# Substitutions in a nanobody against NusB

The target is the transcription antitermination protein NusB from the PVC group.

Target sequence: MALNPHKMREIVFHLLYSSDFTQSGQEDSFSVLMQLHQVTKKNLYTAEAQAQEIRTQLPKIDQMISETAKEYEFDRIPRVERNLLRLGVFEIYFSTLPPKVAISEAVRLARKFASSESANFINAILDALYKNKLEGVQ

Starting nanobody, numbered sequentially: EVQLVESGGGVVQPGGSLRLSCVASRITVSSVSMAWYRQTPGNQRDWLATITASGMIEYADSVKGRFTVSRDNAKNTVYLQMNSLRPEDTALYYCRDGKPDYWGQGTLVTVSS

Folding the sequences together gives this model.
């Protein structure tokens, strides 16, 4: 059963967020997420596969965020915002999703899980990264 | 060099169905993000759908509910199943790989009575 893309992206965000804290087993995280989101194990394996794709690119993604947000130390960006930026950058640079869709979704999640101020911050950073992509910069 | 070859286009009546195929070479379709686009004369290419390496799928609002993306990893092929076709779906249809940005040559779909 295919889950709504907005919900799948939300689960991917939660999986990225949780791995910042622990190297704990997937089973503990899945059990909690299945109960909270009322989703199947298959949906979670699909979301985890996406999260793993993002994780393989994190060194490059984090560098791109750091270079774009020059006035911020990367490690001081709050965890919610940091992982939403990671998700957004991945979708802009490593996916065939239109960048404006990726930005809109990251902003939506920021409003849901953080604040309007966080949403504005994420929008500004991702928009700058999108402009760099248009210029052919990696 | 990556090559993407679209096929399955043709002439159908409104309300009809077609299945487009995109056969990839020099890449594995399950290892990259793949997308479908279409283009009418004088217009930019319109995004229709994306399927990620992990299998997550997203559709443009204009085709949601009528079009379905799938893939067959054994044949290294991505499909676009198009149902309930309308005259405004008449276009040249392309598949795309975003790593780096590769496009096929396109397959023509004409919807007319």
């Amino acid at each position: 059963m295919a889950l709504n893309p907005h919900k799948m992206r939300e689960i991917v965000f939660h999986l990225l967020y949780s791995s910042d804290f622990t190297q704990s087993g997937q089973e503990d995280s899945f059990s909690v997420l299945m109960q909270l989101h009322q989703v199947t194990k298959k949906n979670l394996y699909t979301a985890e596969a996406q999260a793993q794709e993002i994780r393989t690119q994190l060194p490059k993604i984090d560098q791109m965020i750091s270079e774009t947000a020059k006035e911020y130390e990367f490690d001081r960006i709050p965890r919610v915002e940091r992982n939403l930026l990671r998700l957004g950058v991945f979708e802009i640079y490593f996916s065939t999703l239109p960048p404006k869709v990726a930005i809109s979704e990251a902003v939506r999640l920021a409003r849901k899980f953080a604040s309007s101020e966080s949403a504005n911050f994420i929008n500004a950073i991702l928009d700058a990264l999108y402009k760099n992509k248009l210029e052919g910069v990696q | 060099e990556v090559q993407l070859v679209e096929s399955g286009g043709g002439v159908v009546q409104p309300g009809g169905s077609l299945r487009l195929s995109c056969v990839a070479s020099r890449i594995t379709v399950s290892s990259v993000s793949m997308a479908w686009y279409r283009q009418t004369p004088g217009n930019q290419r319109d995004w229709l759908a994306t399927i990620t390496a992990s299998g997550m799928i997203e559709y443009a609002d204009s085709v949601k509910g009528r079009f379905t993306v799938s893939r067959d990893n054994a044949k290294n092929t991505v499909y676009l199943q198009m149902n309930s076709l309308r005259p405004e779906d008449t276009a040249l249809y392309y598949c795309r790989d975003g790593k780096p940005d590769y496009w096929g040559q396109g397959t023509l779909v004409t919807v007319s009575s």

All structures and outcomes here are computed; none comes from an experiment.

## 1. A35V and E58R

If I introduce A35V and E58R, does predicted binding go down? Yes, it drops sharply. The binder's Ala35 (CDR1) lies against target Thr96, and its Glu58 (CDR2) forms a salt bridge with target Arg9. The candidate has no reliable pose. Valine may crowd Thr96 and arginine may repel Arg9, but the effects cannot be separated.

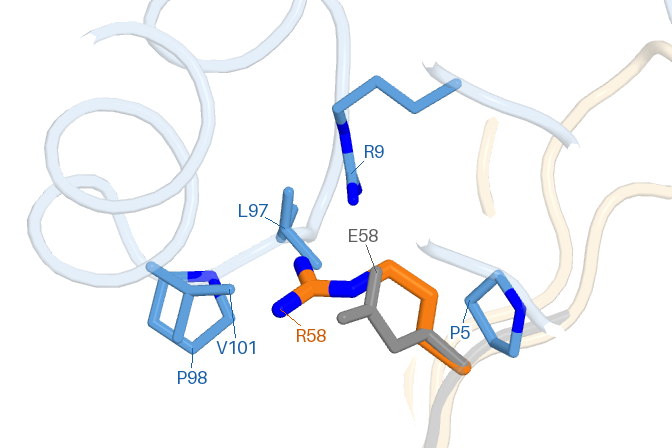
E58R overlaid on the earlier pose near target Arg9 and Leu97, with the old side chain gray, the new orange and target residues blue. Only one of the repeated predictions is pictured each time, with dashes for its possible hydrogen bonds; the description keeps to bonds found in a majority of the models.

## 2. E58D

Is complex formation predicted to be favoured or disfavoured by E58D? Strongly disfavoured. Aspartate keeps the charge but is one carbon shorter, so it may not reach Arg9 or rest on target Pro5 and Leu97 as glutamate does.

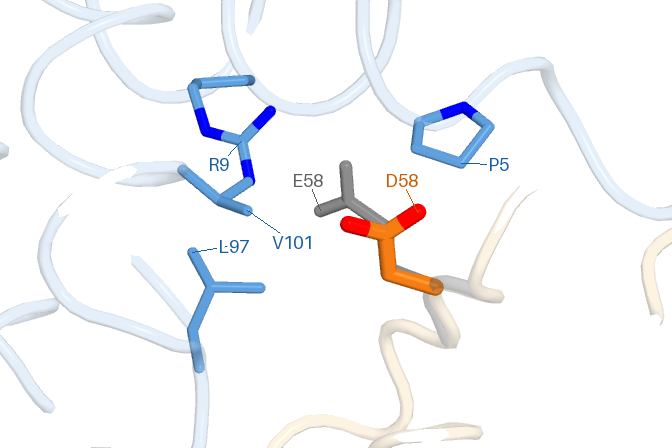
E58D overlaid on the earlier pose near target Pro5, Arg9 and Leu97.

## 3. I57V

Is the nanobody a worse binder after I57V than the incumbent, still the starting design? Yes, it is predicted to bind worse, with an uncertain pose. Its Ile57 (CDR2) only grazes target Pro5, so the contacts do not explain this.

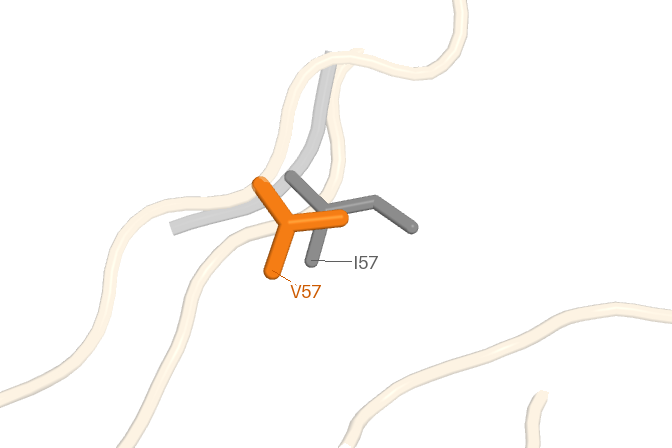
I57V, with no target residue close enough to draw.

## 4. S33E

How does S33E alter predicted recognition of the target? Recognition worsens greatly. The binder's Ser33 (CDR1) nestles against target Ser95 and Thr96, hydrogen-bonding to Thr96's backbone and side chain. Glutamate is probably too long there and cannot replace a hydroxyl donor.

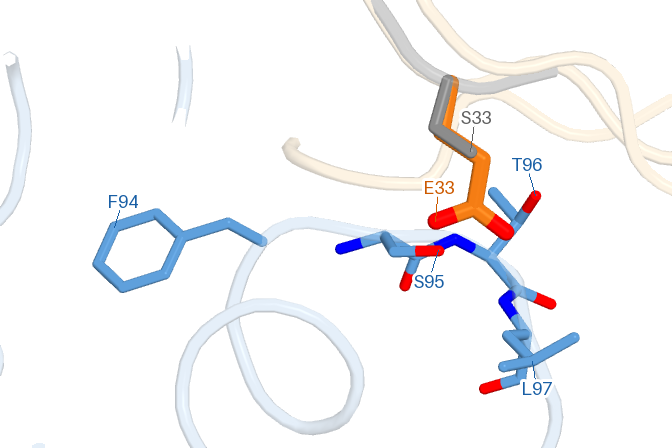
S33E overlaid on the earlier pose near target Ser95 and Thr96.

## 5. M56W and K99Y

If I introduce M56W and K99Y, does predicted binding go down? No, it goes up, and this candidate becomes the incumbent. In CDR2, Met56 touches target Met8, Val12 and Gln50; the broad ring of Trp56 covers Met8, Arg9 and Gln50. In CDR3, Lys99 has no lasting contact, whereas Tyr99 meets target Phe94 and hydrogen-bonds to Lys60. Either aromatic could supply the gain.

Contacts with target Thr96 also shift: the binder's Tyr37 bonds to its backbone and Arg96 leans on it, while Thr50 loses its packing and backbone bond there.

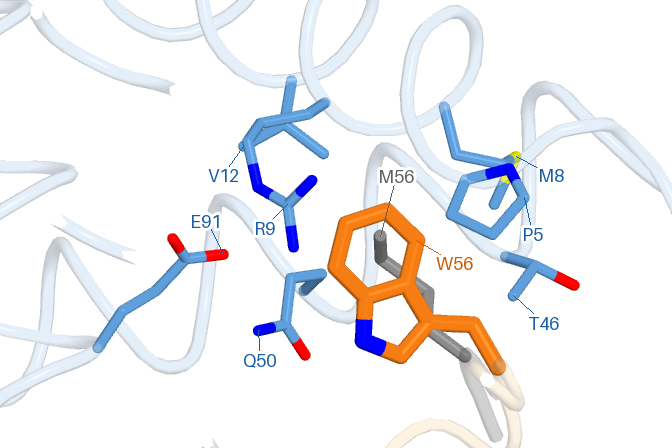
M56W beside target Met8, Arg9, Val12 and Gln50.

## 6. S33V

Is complex formation predicted to be favoured or disfavoured by S33V? Strongly disfavoured. Valine is branched and nonpolar, so it probably crowds the target loop while giving up serine's hydrogen bonding to Thr96.

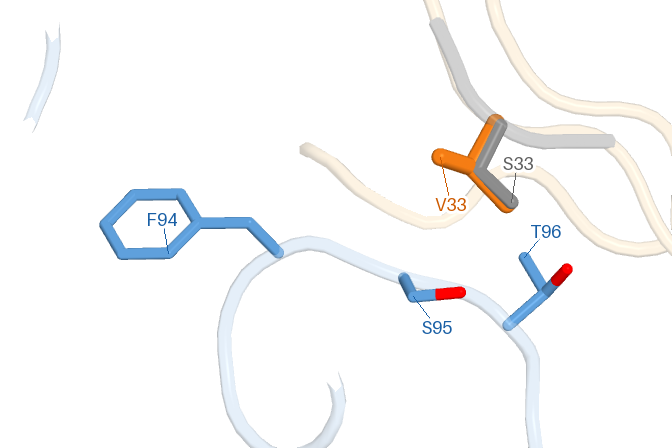
S33V overlaid on the earlier pose near target Ser95 and Thr96.

## 7. S33A

Does S33A make a worse binder than the incumbent? Yes, predicted binding is far worse. Alanine removes only the hydroxyl and adds no bulk, which suggests that hydrogen bonding to the target loop matters in itself.

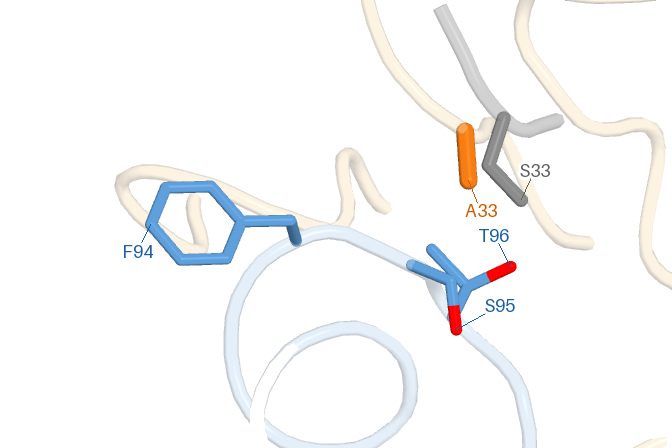
S33A beside target Phe94, Ser95 and Thr96.

## 8. A35N

How does A35N alter predicted recognition? It worsens greatly, leaving no dependable pose. The methyl of the binder's Ala35 sits against target Thr96, apparently with little room for an amide.

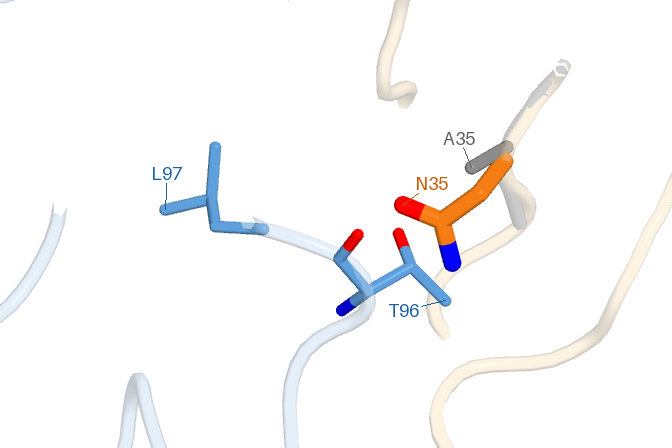
A35N overlaid on the earlier pose near target Thr96 and Leu97.

## 9. A53S and R96A

If I introduce A53S and R96A, does predicted binding go down? Yes, steeply. The binder's Ala53 (CDR2) only brushes target Glu53. Its Arg96 (CDR3), though near the like-charged target Lys133, lies against Thr96 and hydrogen-bonds to its backbone. Losing that arginine is the likelier cause, but neither substitution is tested alone.

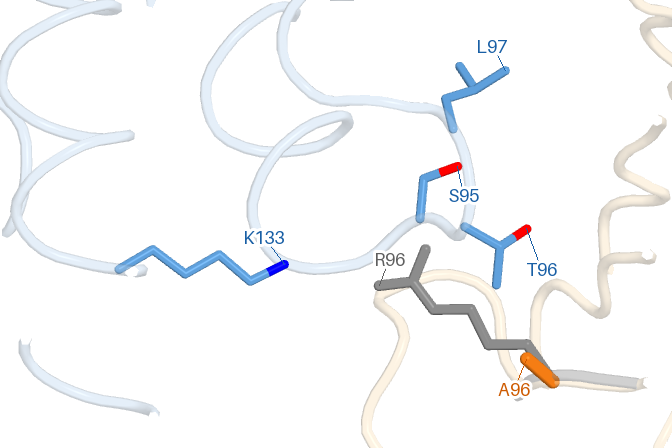
R96A overlaid on the earlier pose near target Thr96 and Lys133.

## 10. S33D

Is complex formation predicted to be favoured or disfavoured by S33D? Strongly disfavoured. Aspartate is short and polar, but its carboxylate cannot donate a hydrogen bond. Every replacement so far fits a need for serine's small hydroxyl beside target Thr96.

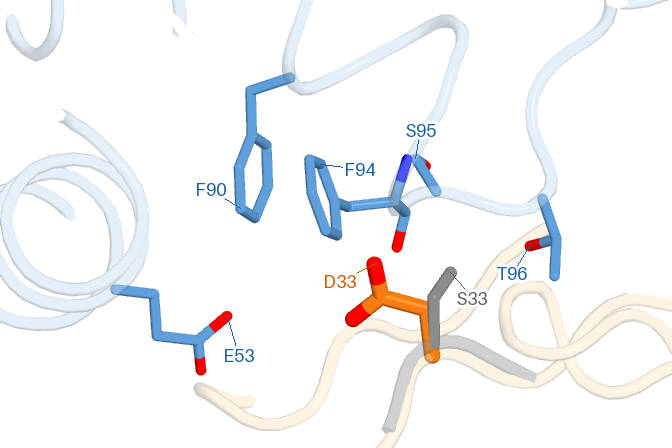
S33D overlaid on the earlier pose near target Ser95 and Thr96.

## 11. S54R

Does S54R make a worse binder than the incumbent? Yes, predicted binding is much weaker. The binder's Ser54 (CDR2) fits against target Ala49 and Gln50, hydrogen-bonding to Gln50 and, through its own backbone, to Glu53. Arginine is probably too bulky against this helix, despite the nearby negative charge.

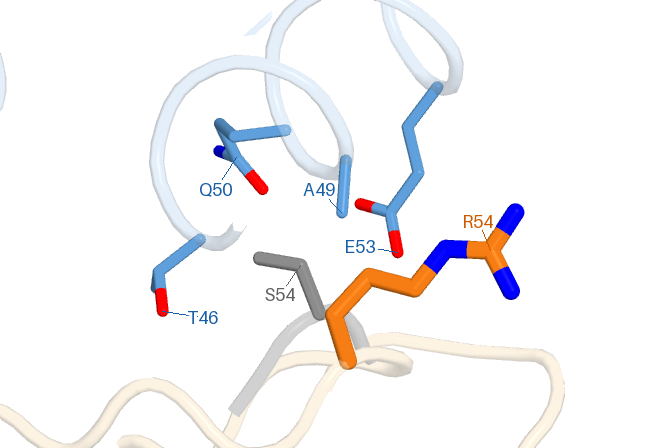
S54R beside target Ala49, Gln50 and Glu53.

## 12. W56E

How does W56E alter predicted recognition? It worsens greatly. Glutamate could in principle pair with target Arg9, but it gives up the ring covering Met8, Arg9 and Gln50. Since methionine also works here, the site seems to need nonpolar bulk.

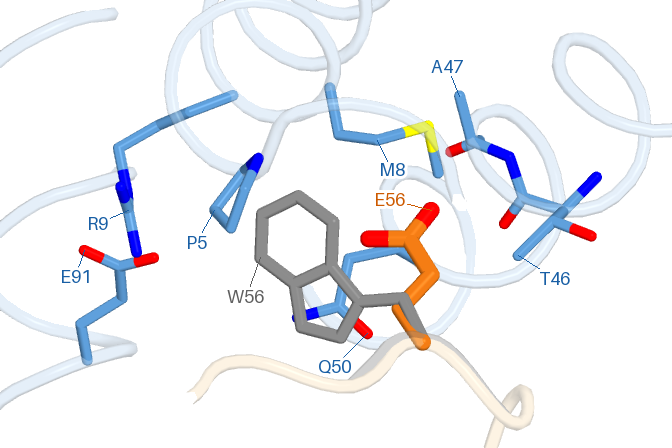
W56E overlaid on the earlier pose near target Met8, Arg9 and Gln50.

## 13. A35Q

If I introduce A35Q, does predicted binding go down? Yes, it falls sharply. Glutamine's extra flexibility serves no better than asparagine, supporting the inference that only a small side chain fits against target Thr96.

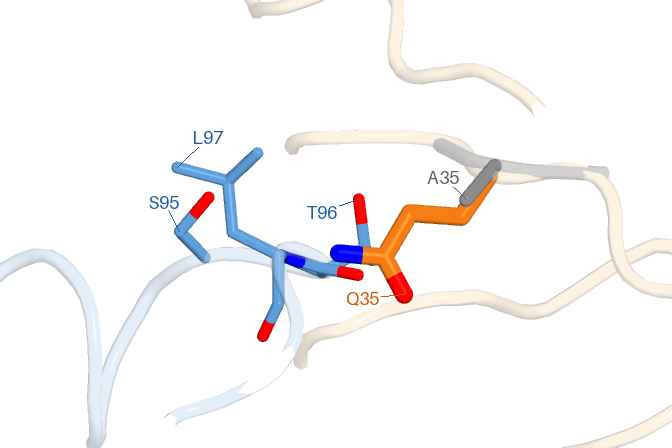
A35Q overlaid on the earlier pose near target Thr96 and Leu97.

## 14. E58Q

Is complex formation predicted to be favoured or disfavoured by E58Q? Favoured, and the substitution joins the incumbent. The binder's Gln58 keeps glutamate's contacts with target Pro5 and Leu97, and a hydrogen bond to Arg9 replaces the salt bridge. Given aspartate's result, reach seems to matter more than charge, and a neutral amide may be easier to bury beside nonpolar residues.

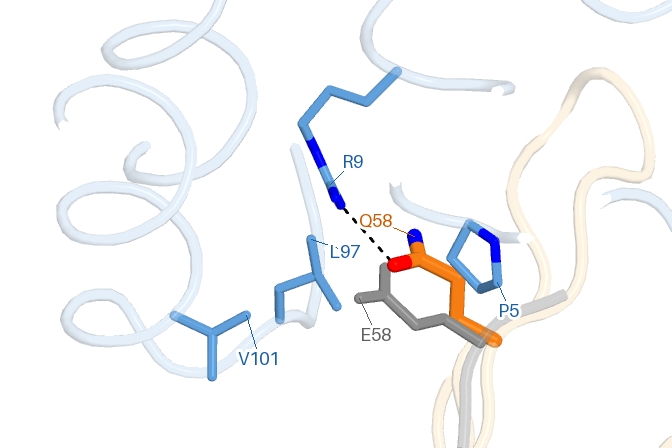
E58Q beside target Pro5, Arg9 and Leu97.

## 15. T52Q

Does T52Q make a worse binder than the incumbent? No, it is predicted to bind better and is carried forward. The binder's Thr52 (CDR2) touches and hydrogen-bonds to target Gln50. The longer Gln52 still touches Gln50 but bonds to Ser95 instead, and spanning helix and loop may explain the gain. Meanwhile, the binder's Ser33 loses a bond to Ser95, and its Thr50 gains contact with Leu97.

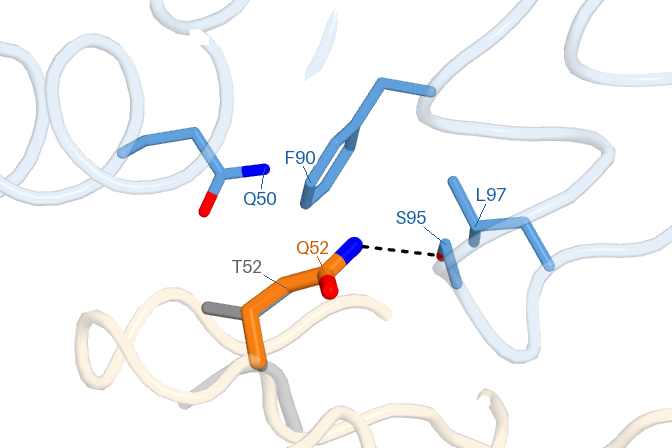
T52Q beside target Gln50, Phe90, Ser95 and Leu97.

## 16. T50H

How does T50H alter predicted recognition? It worsens. Like the binder's Thr50 (CDR2), histidine hydrogen-bonds to target Thr96 and touches Leu97, and it adds packing on Thr96. However, framework Tyr37 loses its bond to the Thr96 backbone, and framework Trp47 gains one while leaving Leu97. Gln52 swaps packing on target Gln50 for a hydrogen bond. The ring probably unsettles well-placed neighbours.

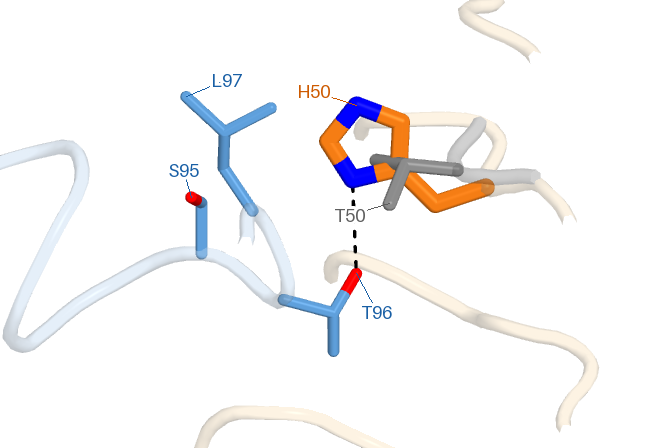
T50H beside target Ser95, Thr96 and Leu97.

## 17. G55H

If I introduce G55H, does predicted binding go down? No, it holds about steady, and the incumbent stays. The binder's Gly55 (CDR2) scarcely reaches target Thr46, and histidine finds no consistent partner, so little is gained or lost.

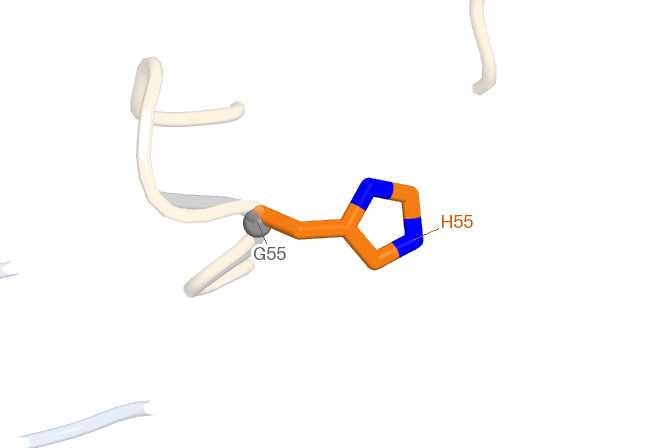
G55H, with no target residue close enough to draw.

## What the predictions favour

The best design is candidate 15, carrying T52Q, M56W, E58Q and K99Y. It is predicted to bind far better than the starting nanobody, with a confidently modelled interface.

Final sequence: EVQLVESGGGVVQPGGSLRLSCVASRITVSSVSMAWYRQTPGNQRDWLATIQASGWIQYADSVKGRFTVSRDNAKNTVYLQMNSLRPEDTALYYCRDGYPDYWGQGTLVTVSS

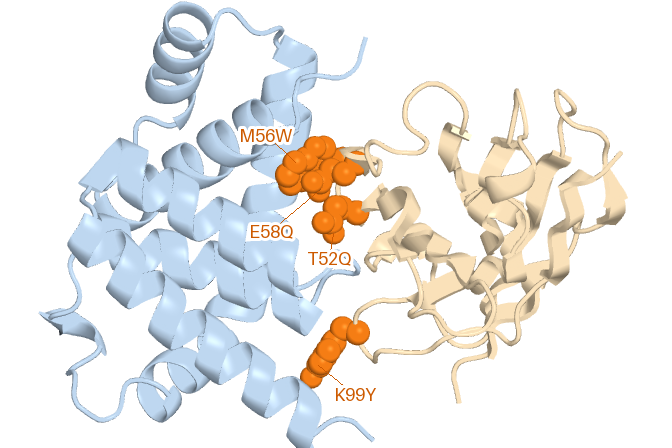
The final complex, with the target pale blue, the binder pale orange and side chains differing from the start as orange spheres.

The interface centres on the target loop from Ser95 to Pro98, especially Thr96. Against it, the predictions favour small binder side chains: hydroxyl-bearing Ser33 and Thr50, and compact Ala35. Tyr37 and Arg96 hydrogen-bond to the Thr96 backbone, while Trp47 covers Leu97 and Pro98.

On the neighbouring helices, they favour nonpolar bulk at binder position 56 over target Met8 and Arg9, a neutral glutamine at 58 reaching Arg9, another at 52 linking Gln50 with Ser95, and a small serine at 54. Tyr99 rests on target Phe94, though its benefit is never separated from that of Trp56.

The predictions argue against replacing the binder's Ser33, enlarging Ala35, Thr50 or Ser54, putting an acid at 56, or shortening the side chains at 57 and 58.